User: The target is an HTH iclR-type domain-containing protein from Caulobacteraceae, possibly just one domain of it: MSVGDQALEPNEKIAAIVTAELLLRIACSMNKEFGADYNGFIVYLTILATGVGRVFRADGFDPSVDPDLVGLVNAQGISRAGVSRTTGIPKETVRRKVEDLIARGLVRESSKDGSLKPNFEAPAPNFTDHIARNTISIRRFAHELRRHAGMEF

The starting minibinder is: SEEEEKQKKVLELFEEANKEFAKGNFDKAIELFEEAFKEIDDPPSPSERFFFAFNMNVALIYLLVAFLNKKIDFKSTIRIIWRLFRVFFKKS

Modelled complex:
Amino acid sequence: MSVGDQALEPNEKIAAIVTAELLLRIACSMNKEFGADYNGFIVYLTILATGVGRVFRADGFDPSVDPDLVGLVNAQGISRAGVSRTTGIPKETVRRKVEDLIARGLVRESSKDGSLKPNFEAPAPNFTDHIARNTISIRRFAHELRRHAGMEF
Amino acid sequence: SEEEEKQKKVLELFEEANKEFAKGNFDKAIELFEEAFKEIDDPPSPSERFFFAFNMNVALIYLLVAFLNKKIDFKSTIRIIWRLFRVFFKKS
Repeated sequence: MSVGDQALEPNEKIAAIVTAELLLRIACSMNKEFGADYNGFIVYLTILATGVGRVFRADGFDPSVDPDLVGLVNAQGISRAGVSRTTGIPKETVRRKVEDLIARGLVRESSKDGSLKPNFEAPAPNFTDHIARNTISIRRFAHELRRHAGMEF
Repeated sequence: SEEEEKQKKVLELFEEANKEFAKGNFDKAIELFEEAFKEIDDPPSPSERFFFAFNMNVALIYLLVAFLNKKIDFKSTIRIIWRLFRVFFKKS
């Protein structure tokens, strides 16, 4: 009786290699924007995720032809404590990362309640363009998985 | 309205899924994504497609960070990516 077969089939090895390529492309993109500051990047993404929820409900909005999200997004902000709870990053580290993001113009803090929102007027690189480029890579990668690894999806 | 209630439910499920993903509860997070997609009619709108693309990117980044911090091994990372793809591309 065999106790666990850990060997990957040939198509699974191909899929693992293609997946590793996707992970490397995402890591390179992250490194380009934030270097080795993974905590800073995670904090930024958490704030972005809160700000993007309004795009989901926006009838007629097409991000491929509308570069200005500011007038559309009326997203509920997130507190520093909320970021810390969501990410597991210590509150003091979140505070420092938020200070850095505000100084870089990537995040805005509300004067009314201190909540954090993305600054959609931030200079290039535009986060919409970043998402679009990564999405093209993801779709191409899904094609490679179907073609070479026989994955159904 | 009924449509607004569905949209609210989908957003809540995606928010909870992202929290579970950030905590490293990957299988639970994927179940929540799957539940959310049951509420979305075909074909998704351009704004919905952008929202899906954004959440797929975020999930992969959380997974990459977990792998880099040695909280998940490479073989398990591949399994989670395959599950995530099955859920997100079932609608395409």

Where do they meet?

Reply: Binder helices 3 and 4 lie against a largely helical, hydrophobic target surface that includes L23, I42, L45, I138 and F153. Binder helix 1 reaches target F56 and R57. All structures and binding effects here are computational predictions, with no experimental measurements behind them.

User: What happens with S47→I and F51→L in the binder's helix 3?

Reply: Computed binding goes up. S47 only grazes target F56 and F61, whereas isoleucine packs against F61 and P63. Leucine at 51 keeps the phenylalanine's contact with target F56. The added nonpolar contact at 47 may help, though the edits are not separated. Both carry forward in the running best.

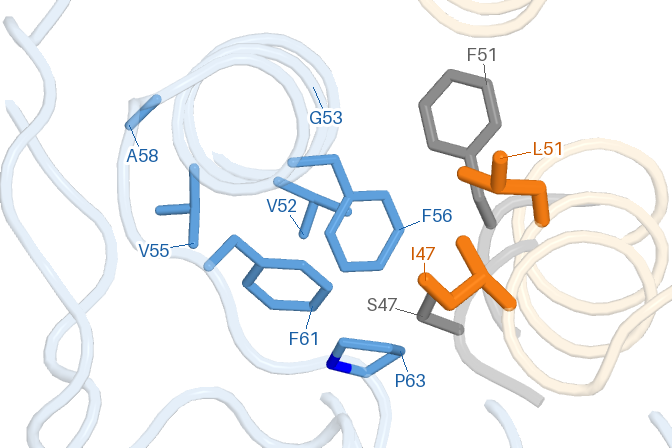
S47→I and F51→L near target F56, F61 and P63, with old side chains gray, new ones orange and target residues blue. Dashes in these pictures mark polar contacts in a single prediction; the text goes by what most predictions agree on, which may be fewer bonds.

User: And I61→N in helix 3 with W82→F in helix 4?

Reply: The modelled interaction gets much stronger. N61 keeps the isoleucine's contact with target F41, loses L45 and adds a hydrogen bond to H130. F82 gives up tryptophan's hydrogen bond to target T19 and some packing, but keeps A15 and M151 and reaches F141, L145 and F153. The smaller ring seems to suit that hydrophobic cluster, though either edit could drive the gain. This variant becomes the running best.

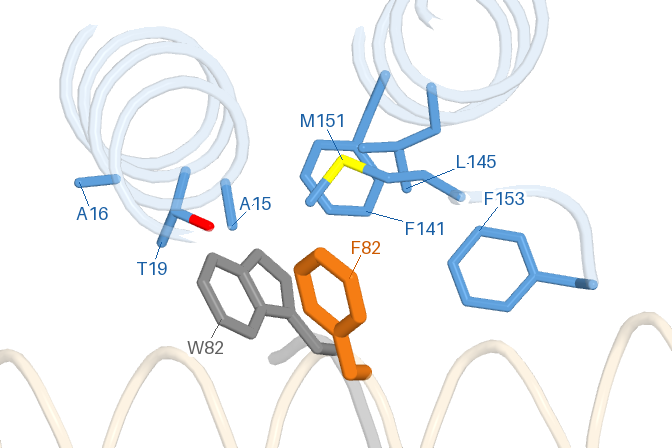
W82→F among target A15, T19, F141, L145, M151 and F153.

User: What does K8→Y do in helix 1?

Reply: Computed binding is essentially unchanged. Lysine and tyrosine both rest against target R57, so the ring finds no new partner. The running best keeps K8.

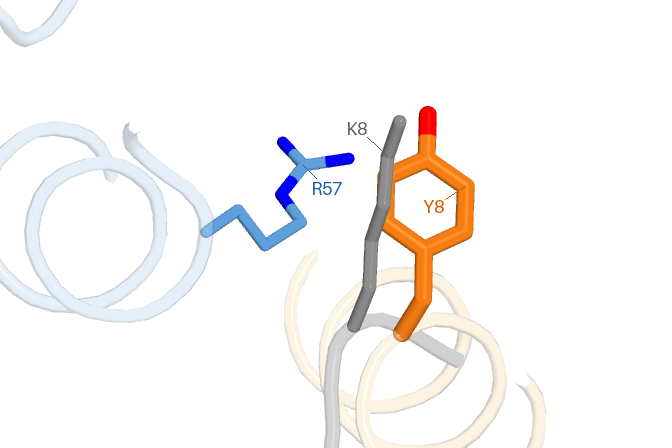
K8→Y beside target R57.

User: How about F54→K in helix 3?

Reply: It is strongly disfavored by the calculation. F54 sits against target L48, A49, V52 and I131, all nonpolar, and with lysine the binder has no reliable placement. Burying a charge there in place of a broad ring is probably costly. F54 stays.

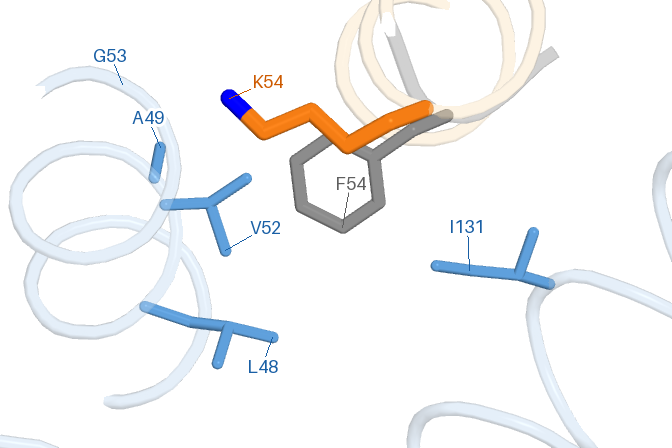
F54→K by target L48, A49, V52 and I131.

User: What about N18→Q in helix 1 with F74→K in helix 4?

Reply: Computed binding goes down sharply, and neither edit is kept. Q18 packs against target A49, which asparagine only brushes. However, F74 covers target A16, T19, A20 and L23, and lysine makes no lasting contact. That lost packing is the likelier cause.

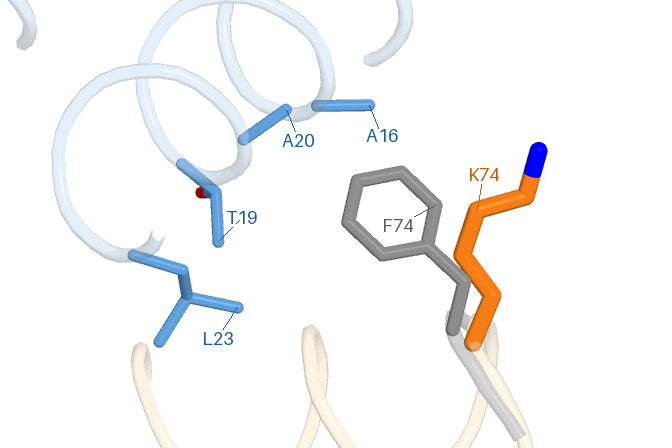
F74→K near target A16, T19, A20 and L23.

User: Suppose E15→K in helix 1 comes with F89→L in helix 4?

Reply: The modelled interaction becomes much weaker. E15 forms salt bridges with target R54 and R57, while lysine brings a positive charge toward those arginines and just skims T50. Binder E12 loses its bridge to R57 too. At 89, leucine touches target F153 in place of I138 and A142. Either change could hurt, and both are dropped.

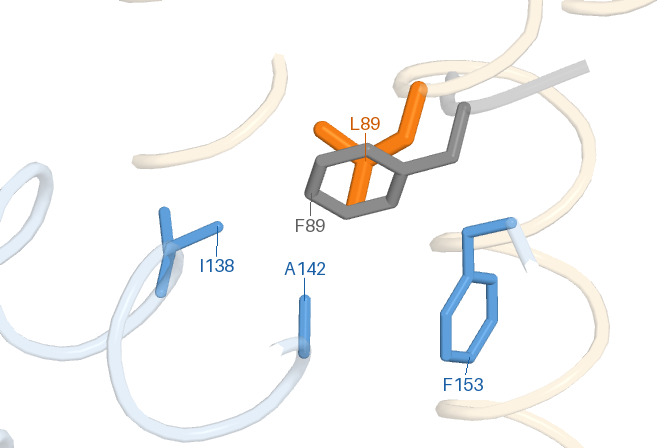
F89→L near target I138, A142 and F153.

User: And E15→W alone?

Reply: Computed binding goes down. Tryptophan packs against target A49 and T50 but cannot replace the salt bridges to R54 and R57. This single edit suggests that charge pairing is worth more here than extra nonpolar surface, so E15 remains.

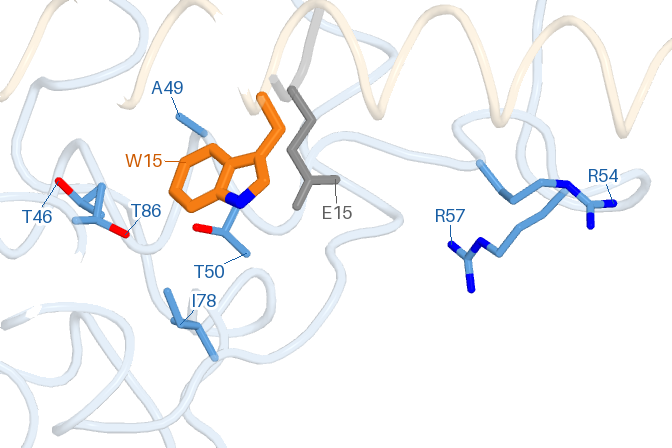
E15→W near target A49, T50, R54 and R57.

User: What comes of Y62→M in helix 3 with R86→F in helix 4?

Reply: The calculation strongly disfavors the pair. Y62 packs against target I42 and L45 and hydrogen bonds to T46, while R86 lies against target F153. The variant has no dependable pose, so its new contacts cannot be read. Methionine lacks both ring and hydroxyl, a plausible cost, but the edit at 86 may contribute. The running best stands.

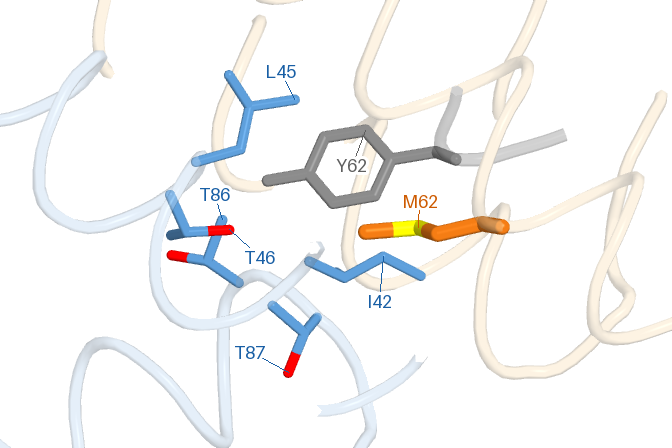
Y62→M near target I42, L45 and T46.

User: How does N57→I in helix 3 fare?

Reply: Computed binding goes up substantially. Asparagine hydrogen bonds to target N134 and T135. Isoleucine gives up those bonds but still packs against I131 and N134, and binder N61 gains a hydrogen bond to N134. A nonpolar side chain may be easier to bury here, with a neighbor satisfying the target's amide. The edit joins the running best.

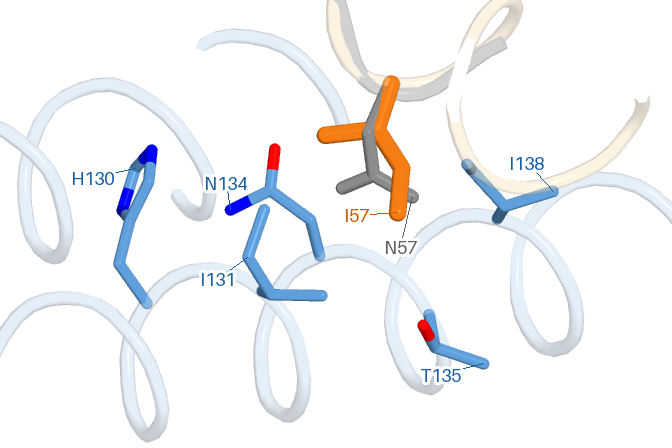
N57→I among target H130, I131, N134, T135 and I138.

User: What of E4→K in helix 1 with R86→K in helix 4?

Reply: The modelled interaction stays about the same. E4 has no steady partner, and K4 only grazes target F61. K86 keeps the positive charge but has less contact with target F153 than arginine does. Neither edit is adopted.

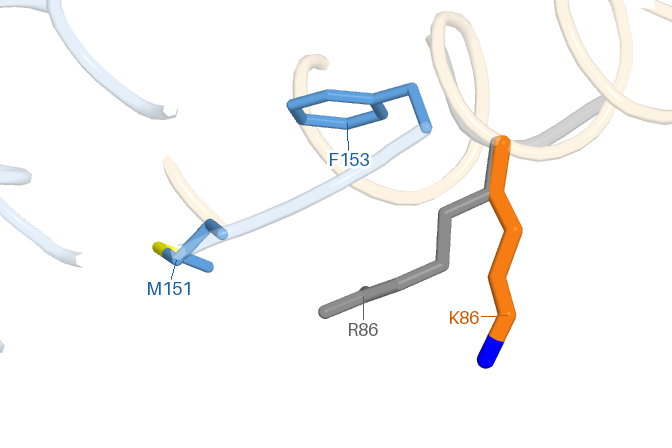
R86→K beside target M151 and F153.

User: And K8→Y together with E12→D, both in helix 1?

Reply: Computed binding goes down steeply, leaving no trustworthy pose. In the running best, K8 now forms a salt bridge with target D59, and E12 lies against target R57. Tyrosine removes the charge, and the shorter aspartate may not reach as well. K8→Y is neutral earlier, which casts suspicion on E12→D, but that is in a different background. Both are left out.

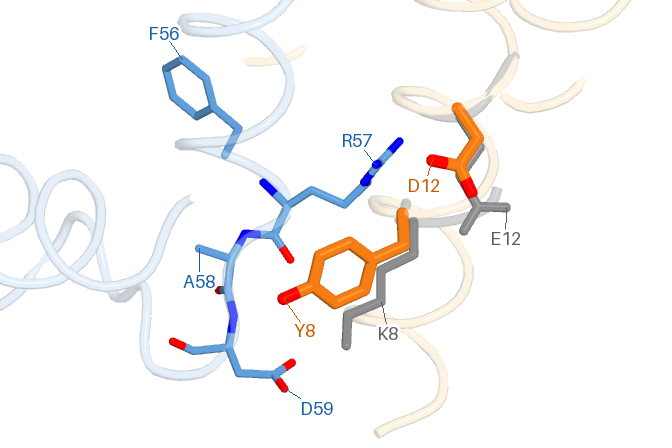
K8→Y and E12→D near target R57 and D59, with the variant laid onto the earlier design's pose.

User: What happens when E4→K is paired with K19→N, also in helix 1?

Reply: This variant is heavily disfavored by the calculation and is set aside. Position 4 has no steady contact either way. N19 keeps the lysine's packing on target T86 and removes a positive charge near target R54, which might be expected to help. Binder R86 loses contact with target F153, but the contacts do not really explain so large a drop.

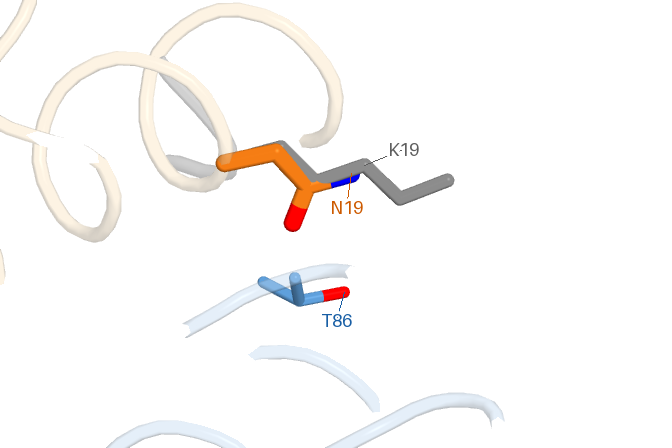
K19→N beside target T86.

User: How about L11→I in helix 1 with F82→H in helix 4?

Reply: The modelled interaction gets far weaker. I11 keeps the leucine's contacts with target F56 and R57 and adds G53. H82 hydrogen bonds to target T19 and retains M151, but loses A15, F141, L145 and F153. The polar ring looks a poor match for that cluster, although its effect is not isolated. L11 and F82 stay.

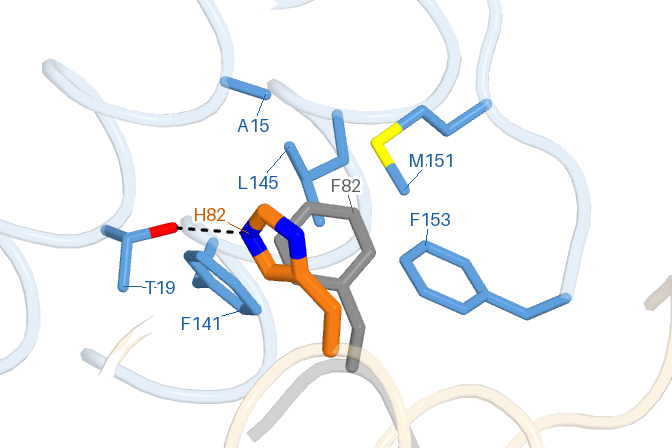
F82→H among target A15, T19, F141, L145, M151 and F153.

User: And E4→K with Q7→S in helix 1?

Reply: Computed binding hardly moves. Neither position holds a steady target contact before or after, which fits the lack of effect. The running best is unchanged.

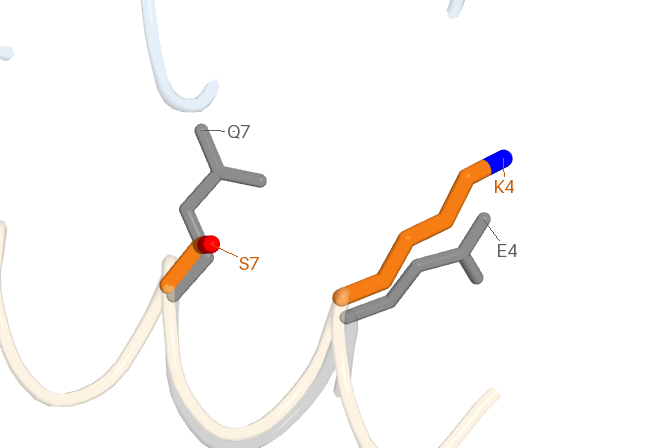
E4→K and Q7→S, with no target residue close enough to be drawn.

User: What does I57→M in helix 3 do alongside F74→H in helix 4?

Reply: Computed binding goes down a long way. M57 keeps target I131 and N134 and adds H130, while binder N61 loses its hydrogen bond to H130, perhaps through crowding. H74, like lysine before it, fails to hold the phenylalanine's patch on target A16, T19, A20 and L23. Both edits offer plausible causes, and neither is retained.

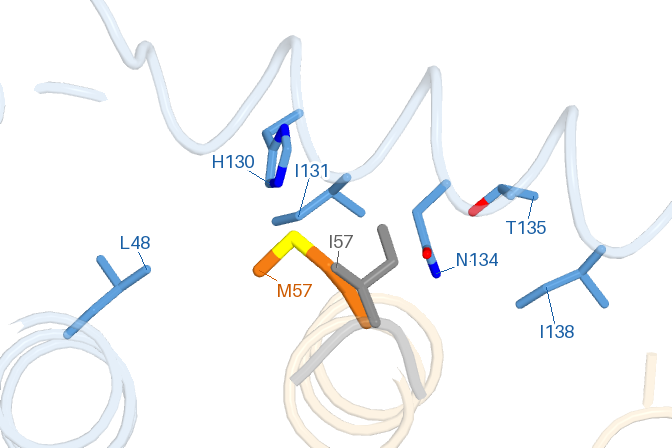
I57→M near target H130, I131 and N134.

User: What about F82→Y and F85→L in helix 4?

Reply: They are strongly disfavored by the calculation. Of the phenylalanine's partners, Y82 keeps only target M151, perhaps because its hydroxyl fits poorly among nonpolar side chains. L85 still touches target F141 and F153 but no longer reaches L22 or I138. Packing thins at both positions, so the loss cannot be assigned to one. Both phenylalanines stay.

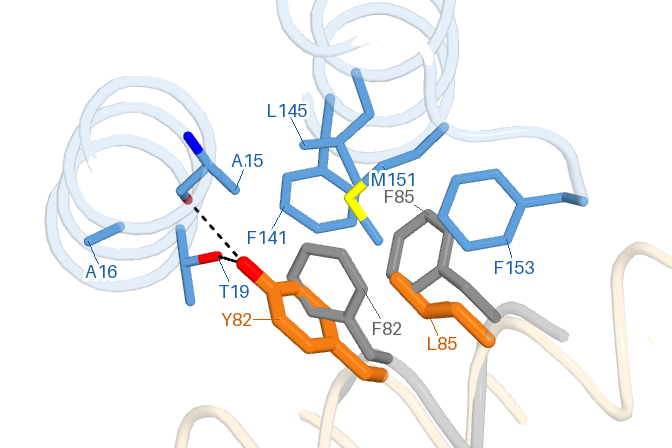
F82→Y and F85→L near target A15, F141, L145, M151 and F153.

User: Which design comes out best overall?

Reply: The one carrying S47→I, F51→L, N57→I, I61→N and W82→F. Its predicted binding is much stronger than the start's, and its interface is modelled with confidence.

Its sequence is: SEEEEKQKKVLELFEEANKEFAKGNFDKAIELFEEAFKEIDDPPSPIERFLFAFNMIVALNYLLVAFLNKKIDFKSTIRIIFRLFRVFFKKS

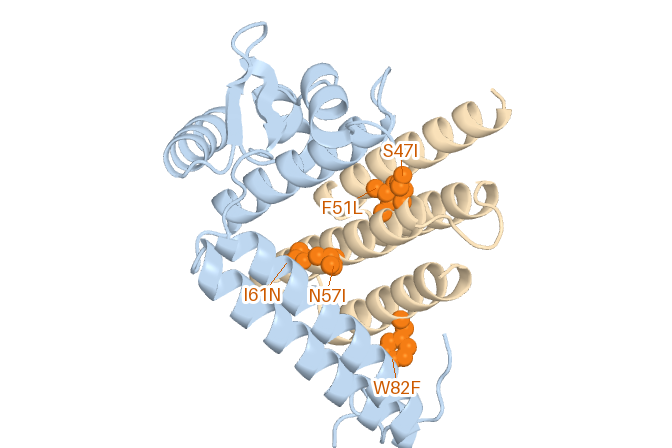
The whole final complex, with the target pale blue, the binder pale orange and side chains that differ from the start as orange spheres.

User: So what does this target want from a binder?

Reply: The predictions favor a hydrophobic core on binder helices 3 and 4. Single edits give the clearest evidence, supporting phenylalanine at 54, against target L48, A49 and V52, and isoleucine over asparagine at 57, against target I131 and N134. Paired edits suggest keeping phenylalanines at 74, 82, 85 and 89, which cover the target's A15 to L23 stretch and the patch from I138 to F153. They also support nonpolar residues at 47 and 51, near target F56.

The favored design places its polar groups where they have partners: binder N61 with target H130 and N134, and binder Y62 with target T46. On helix 1, the predictions favor glutamate at 15, facing target R54 and R57, and more tentatively keeping K8, E12 and K19. Binder positions 4 and 7 appear tolerant.

The calculations argue against a charge at 54 and against trading the salt bridges at 15 for bulk. With less certainty, they also disfavor lysine or histidine at 74 and rings at 82 that are larger or more polar than phenylalanine.